Substitutions in a minibinder against an Evansella clarkii thioredoxin family protein

The target is a thioredoxin family protein from Evansella clarkii.

Target sequence: MMLNCFLWEGKILKKINSGRELSKIIEDSREPLLVYAFTPMCGTCRLAKQLLVVLEQTEGVPAIIEIDINYFKEEAAKWEISSVPCLLYIENSELRDKVYAFESVTKLYSFAKEQ

Starting binder: PFAITAAEEDRLRRLYRRAGRDDADTIAERRRERIREIVATSESQSEAERLIKLAMYEQIIRVAPGDPDIERELVDVFRDIIARFRAQ

Co-folded model of the target and the binder:
Amino acid sequence: MMLNCFLWEGKILKKINSGRELSKIIEDSREPLLVYAFTPMCGTCRLAKQLLVVLEQTEGVPAIIEIDINYFKEEAAKWEISSVPCLLYIENSELRDKVYAFESVTKLYSFAKEQ
Amino acid sequence: PFAITAAEEDRLRRLYRRAGRDDADTIAERRRERIREIVATSESQSEAERLIKLAMYEQIIRVAPGDPDIERELVDVFRDIIARFRAQ
Repeated sequence: MMLNCFLWEGKILKKINSGRELSKIIEDSREPLLVYAFTPMCGTCRLAKQLLVVLEQTEGVPAIIEIDINYFKEEAAKWEISSVPCLLYIENSELRDKVYAFESVTKLYSFAKEQ
Repeated sequence: PFAITAAEEDRLRRLYRRAGRDDADTIAERRRERIREIVATSESQSEAERLIKLAMYEQIIRVAPGDPDIERELVDVFRDIIARFRAQ
């Protein structure tokens, strides 16, 4: 239940930098996984990331990893990611659902839990 | 029934105003409505606690981005509120 040293200091999601690394994590995962797709030039992605850092620290929420979609063109096409920010729910190596609206962290919690 | 105390409300509204918000009463009213809805609709106290915590931290992110002193004070107030909710 304890926050890290400062709410926003060191608040990072695990960033995955290659399609091979991403595929391995997805294939090895026995539990649901959340993948957050962003770009550095995305004005709303900073707020989205802050919400996801808080969400990940909540009991019952799957691990969240982040990818800069500029380096994941095959995945963007495969998962039909049409804009960022985007949160993808992956279970059993399959995309189950995705959401583009980061309206509230409680709706993101429902998305993360109810798959 | 769980409620944020008048002292906690006063401190939160003062912090919202220190963050430059001229809509502090609206922020407080929406927070109360959101917490009430979470309590009324959650299936367990543990789920309500998780959702209340998320809603409070989201409020910090949206209300006082980039002011670490105000953020810390908001976290301190919310941490005490959440601990009191958990102890019920």

All structures and binding effects here are computed predictions, not experimental measurements.

1. R to S at binder position 34, Y to F at 57 and R to W at 79 give a poorer predicted binder. Originally R34 hydrogen-bonds to target T106, Y57 rests on target V54, and R79 has no steady partner. The mutant cannot be placed reliably. Serine may be too short to reach T106, but that substitution is not tested alone.

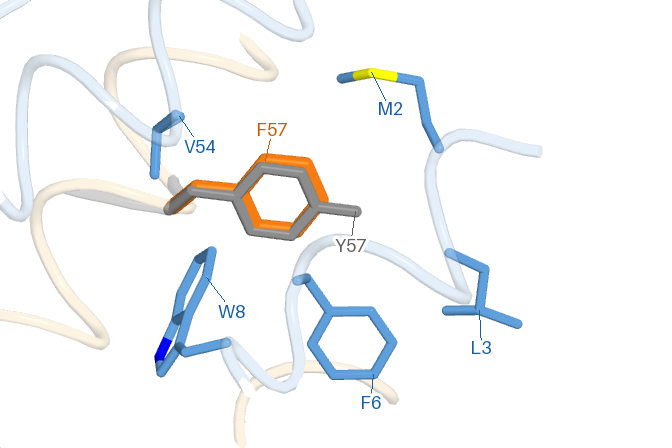
Y to F at 57 near target F6, W8 and V54, with the old side chain gray, the new one orange and target residues blue. Here and below, any dashes link polar atoms that lie close in one sampled model; the text follows the consensus of the predictions, so the two can differ.

2. With R to A at position 79 alone, predicted affinity rises, and this becomes the baseline. On helix 4, an arginine without steady contact gives way to an alanine that only grazes target M2, too little to explain the gain.

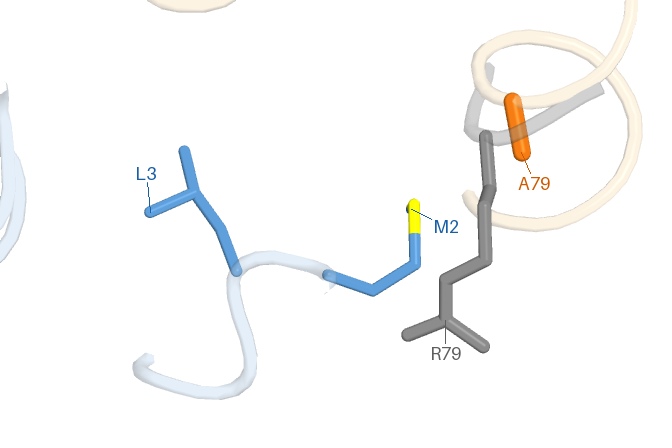
R to A at 79, with target M2 and L3.

3. Y to Q at position 57 leaves predicted binding about level, so the baseline stays. The tyrosine, on helix 3, now lies against target L3. Glutamine instead hydrogen-bonds to the target's C5 backbone and meets its F6 and V54. Binder M56 and F78 also reach F6, and R34 bonds to target S104, all without a net benefit.

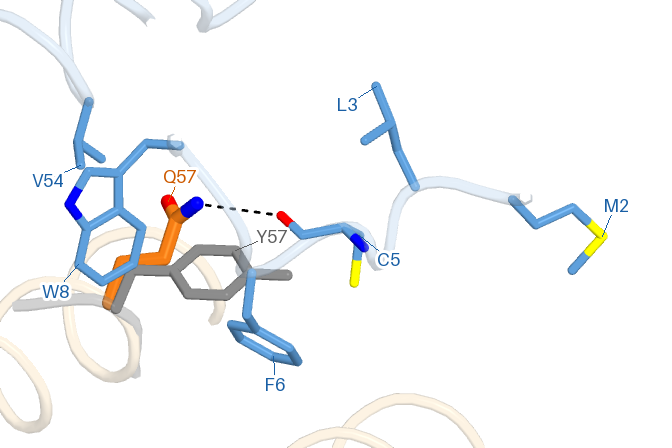
Y to Q at 57, with target L3, C5, F6 and V54.

4. L to Y at position 51 makes the design much less likely to bind, by the model. The leucine sits on helix 3 against target T106 and Y109, and with tyrosine no dependable complex emerges. A large ring with a polar tip probably fits this spot less well.

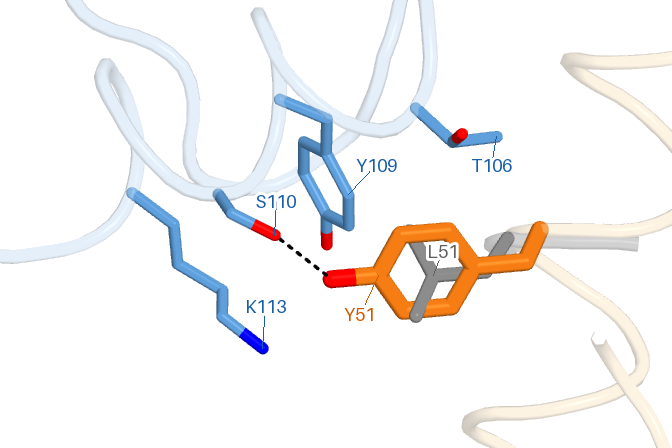
L to Y at 51, with target T106 and Y109.

5. R to K at position 62 is predicted to impair binding severely. The arginine lies against target L47 and hydrogen-bonds to the backbone of the target loop at F102 and E103. The mutant has no trustworthy placement. Since the charge is unchanged, what matters is probably arginine's reach and its flat guanidinium group, which can bridge backbone carbonyls.

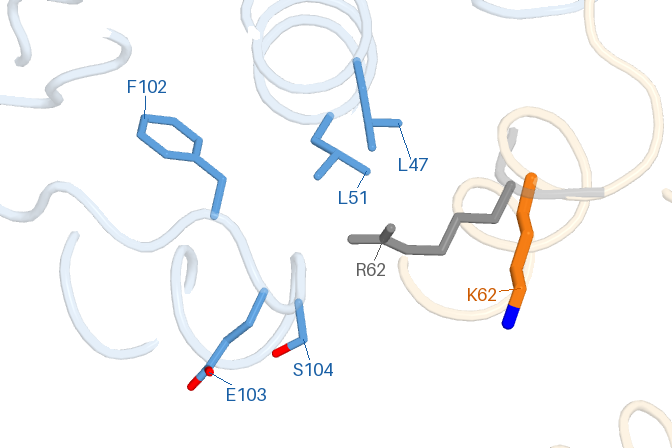
R to K at 62, overlaid on the earlier pose, with target L47, F102 and E103.

6. Predicted affinity falls sharply with Y to I at position 57, R to L at 72 and V to W at 75. Residue 57 trades target L3 for W8 and V54, residue 75 goes from brushing target M2 to resting on C5, and residue 72 has no steady partner either way. The binder shifts, perhaps to accommodate the tryptophan.

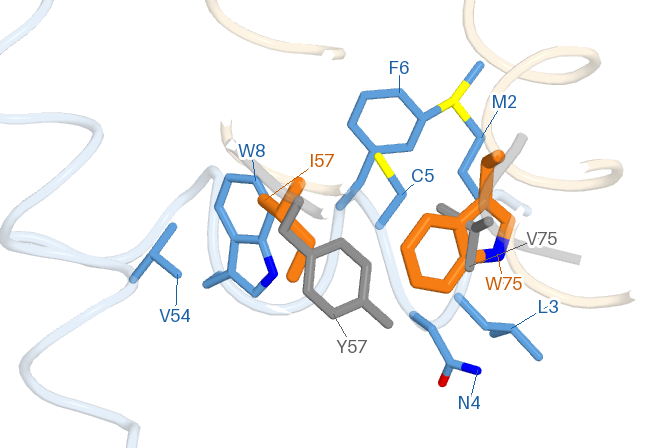
Y to I at 57 and V to W at 75, with target C5, W8 and V54.

7. I to V at position 38, L to Y at 54 and V to I at 75 yield a far poorer predicted binder, whose position is uncertain. I38 and V75 hardly meet the target, whereas L54 nestles among target V54, L55, T58, V105 and Y109. Crowding that largely hydrophobic patch with tyrosine is the likeliest cause.

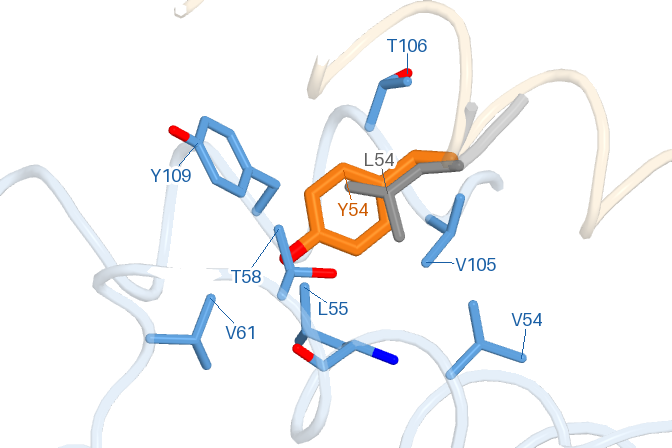
L to Y at 54, overlaid on the earlier pose, with target L55, V105 and Y109.

8. Combining L to M at position 51, L to F at 54 and A to V at 55 lowers predicted affinity steeply. The model finds no convincing arrangement. Both leucines bear on the target helix around Y109, while A55 only skims target V105, so reshaping the leucine pair is the more plausible problem.

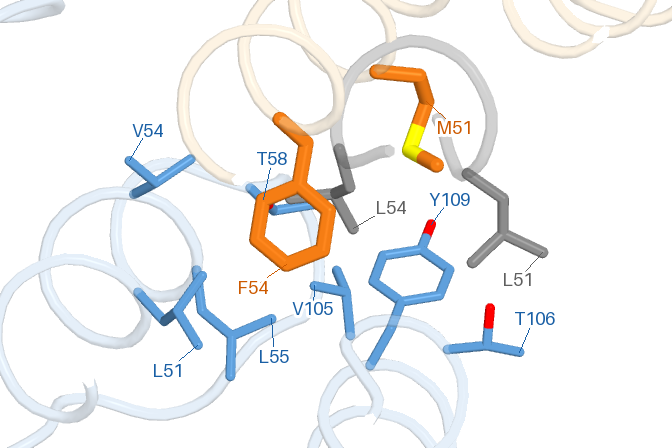
L to M at 51 and L to F at 54, with target L55, T106 and Y109.

9. S to A at position 46, A to V at 55 and Y to Q at 57 are predicted to improve binding, and all enter the baseline. Residue 46 still has no steady contact, V55 lightly touches target T106 as well as V105, and Q57 exchanges target L3 for F6 and V54. Binder E47 replaces R50 in hydrogen-bonding to target Y109, while L54 loses target V54 and T58. The glutamine alone was neutral, so the gain probably involves the other substitutions or the combination.

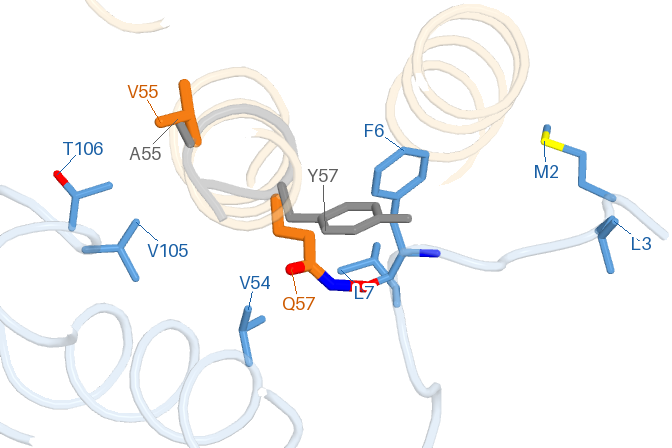
Y to Q at 57 and A to V at 55, with target F6, V54, V105 and T106.

10. After E to H at position 58, A to M at 79 and I to T at 82, the design is far less likely to bind, by the model, and has no settled pose. E58 normally lies against target L51, S104 and V105 and hydrogen-bonds to the V105 backbone, where a carboxylate suits an amide NH. Histidine may not reproduce this, though A79 and I82 both touch target F6 and could also matter.

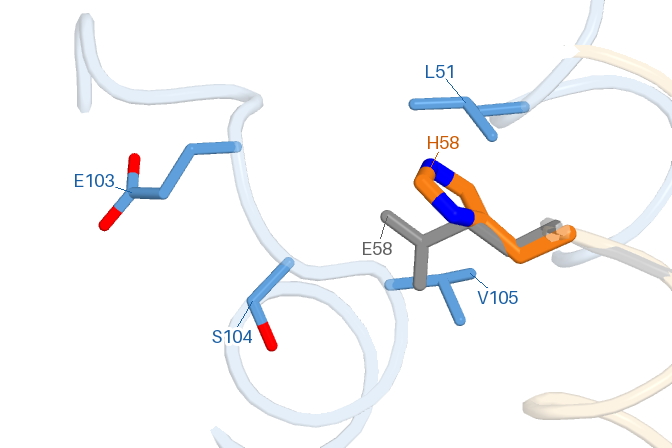
E to H at 58, overlaid on the earlier pose, with target L51, S104 and V105.

11. E to D at position 58, R to I at 62 and R to K at 72 make a much poorer predicted binder that cannot be docked with confidence. R72 has no steady partner, but E58 and R62 both grip the backbone of the target's 102–105 stretch. Aspartate may fall short, and isoleucine's side chain cannot hydrogen-bond.

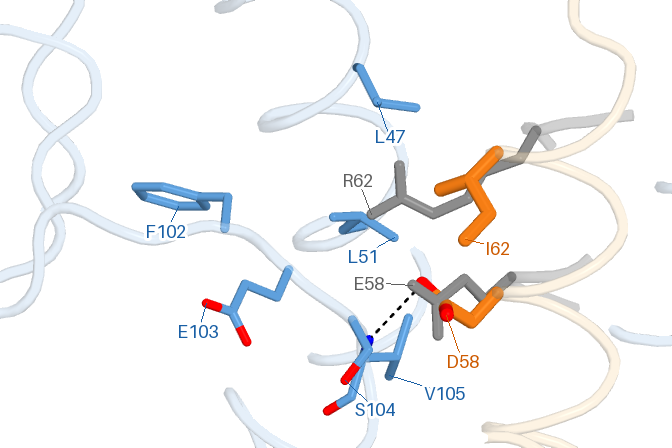
E to D at 58 and R to I at 62, with target F102, E103 and V105.

12. With K to Y at position 53, R to F at 72 and A to G at 79, predicted affinity drops heavily and the binding geometry is unresolved. K53 and A79 flank target F6 in the baseline, while R72 is uninvolved. Tyrosine could crowd F6, or glycine could loosen helix 4.

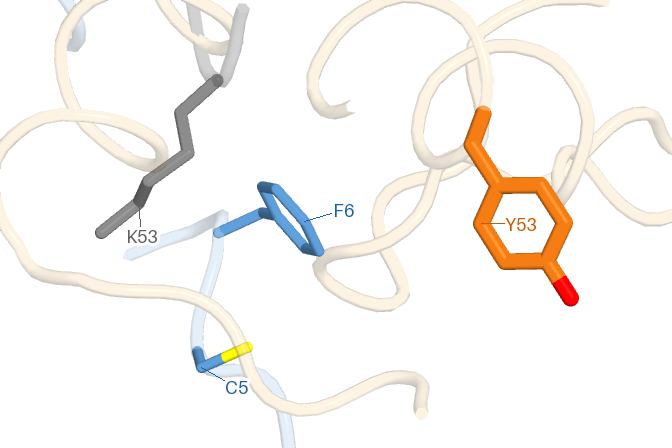
K to Y at 53, overlaid on the earlier pose, with target C5 and F6.

13. M to L at position 56 makes little difference to predicted binding and is not kept. Both side chains rest on target F6, suggesting that either medium-sized hydrophobic group serves.

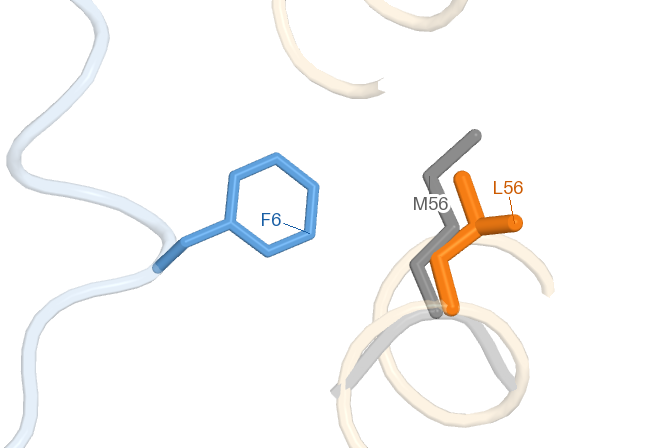
M to L at 56, with target F6.

14. L to Q at position 54, I to L at 61 and R to M at 72 are predicted to impair binding greatly, leaving no credible pose. L54 covers target L55, V105 and Y109, where a polar amide is probably unwelcome. I61 sits against target Q50 and L51, so its altered branching may contribute. R72 has no lasting contact to lose.

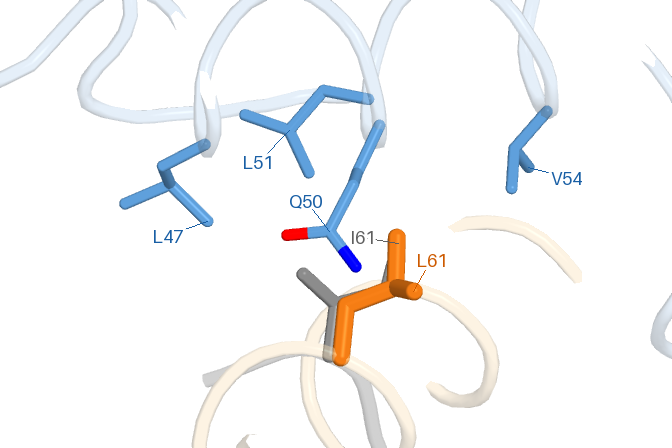
I to L at 61, overlaid on the earlier pose, with target Q50 and L51.

15. E to D at position 33, R to K at 34 and S to A at 42 give a better predicted binder, which becomes the baseline. From helix 2, K34 keeps the hydrogen bond to target T106 and also lies against it, while L54 regains target V54 and T58. Residues 33 and 42 have no steady contacts before or after. Lysine's closer fit is a plausible explanation, but it is not isolated.

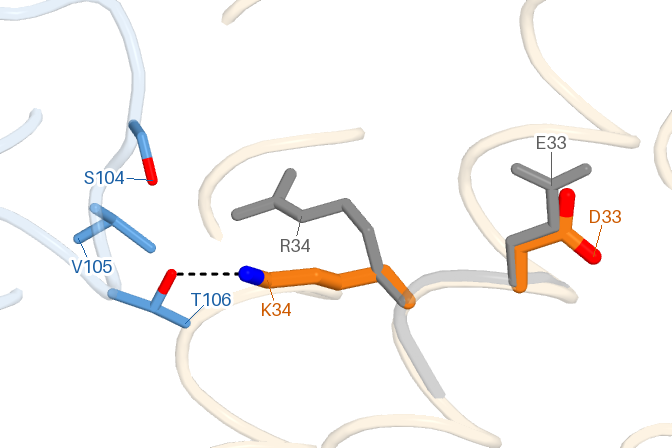
E to D at 33 and R to K at 34, with target S104, V105 and T106.

16. L to F at position 54, Q to H at 57 and F to W at 78 leave the design much less likely to bind, by the model. F54 keeps target T58, V105 and Y109 but loses V54 and L55. H57 holds target V54 but gives up F6 and glutamine's bond to the C5 backbone, and residue 78 also leaves F6. The binder moves: K34 loses target T106, and R50 meets target Y109 but forfeits its salt bridge to E59. The larger rings may prevent close seating.

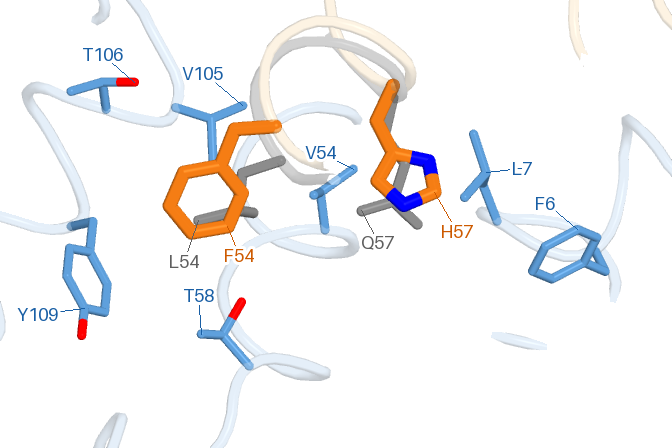
L to F at 54 and Q to H at 57, with target F6, V54 and Y109.

17. Predicted affinity falls a long way with L to Y at position 51, I to F at 60 and V to E at 75. Y51 retains target T106 and Y109, and F60 newly reaches target W8, but K34 loses target T106 and R50 loses target T58. E75 puts a charge against target F6, where valine offered a nonpolar surface. Given mutant 4, the tyrosine may account for much of the loss.

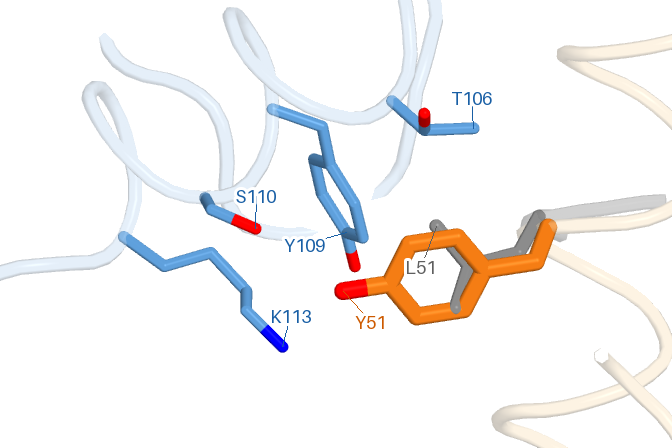
L to Y at 51, with target T106, Y109 and K113.

18. V to A at position 39, P to Q at 65 and D to S at 69 produce a poorer predicted binder. None of these positions holds a steady target contact in either design. Yet K34 loses target T106 and L54 loses target V54, although A79 gains target F6. The effect is presumably indirect, through the binder's own shape.

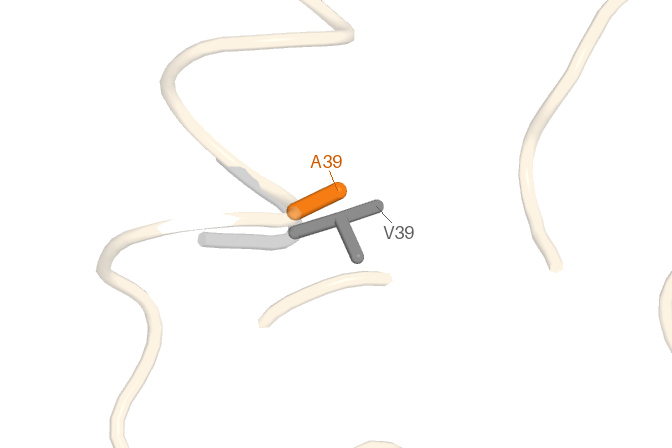
V to A at 39, with no target residue near enough to draw.

19. E to D at position 58, R to M at 62 and E to H at 71 are predicted to impair binding drastically, and the model cannot settle on a complex. E71 has no steady partner. As in mutant 11, the backbone bonds to target F102, E103 and V105 are probably the issue: aspartate is shorter than glutamate, and methionine lacks arginine's hydrogen-bond donors.

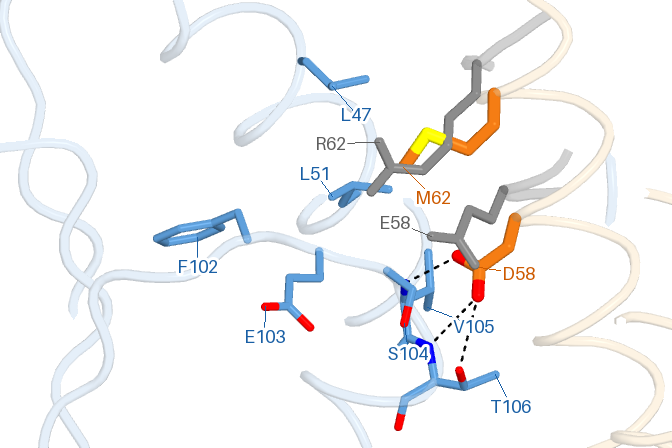
E to D at 58 and R to M at 62, with target F102, E103 and V105.

The best design is mutant 15, which also carries the substitutions of mutants 2 and 9. It is a far better predicted binder than the starting design, with a confidently modelled interface.

Final binder: PFAITAAEEDRLRRLYRRAGRDDADTIAERRRDKIREIVATAESQAEAERLIKLVMQEQIIRVAPGDPDIERELVDVFADIIARFRAQ

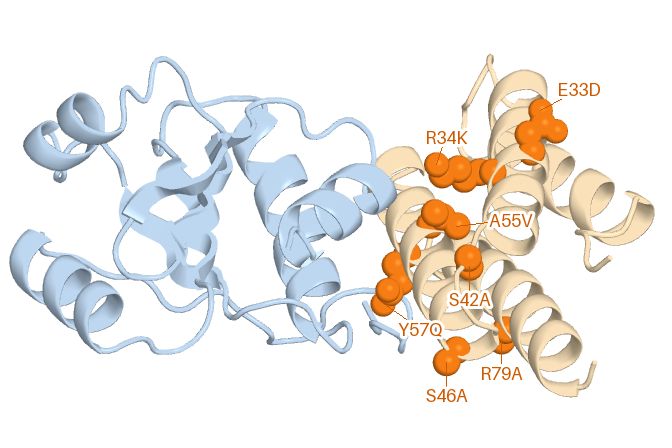
The final complex, with the target pale blue, the binder pale orange and side chains that differ from the start as orange spheres.

For this target, the predictions favor a helix 3 with leucines at 51 and 54 against the target surface around L55, V105, T106 and Y109, and isoleucine at 61 against target Q50 and L51. They favor long polar side chains, E58 and R62, bonding to the target's 102–105 backbone. The evidence is firmest at 51 and 62, which were substituted singly.

Around that core, the favored design has K34 on target T106, R50 paired with target E59, and Q57 at the target's C5 backbone. Hydrophobic side chains at 56, 75, 78 and 82 surround target F6, and alanine beats arginine at 79. The predictions argue against aromatic rings at 51 or 54, a polar group at 54, a shorter acid at 58, and replacing R62, even with lysine.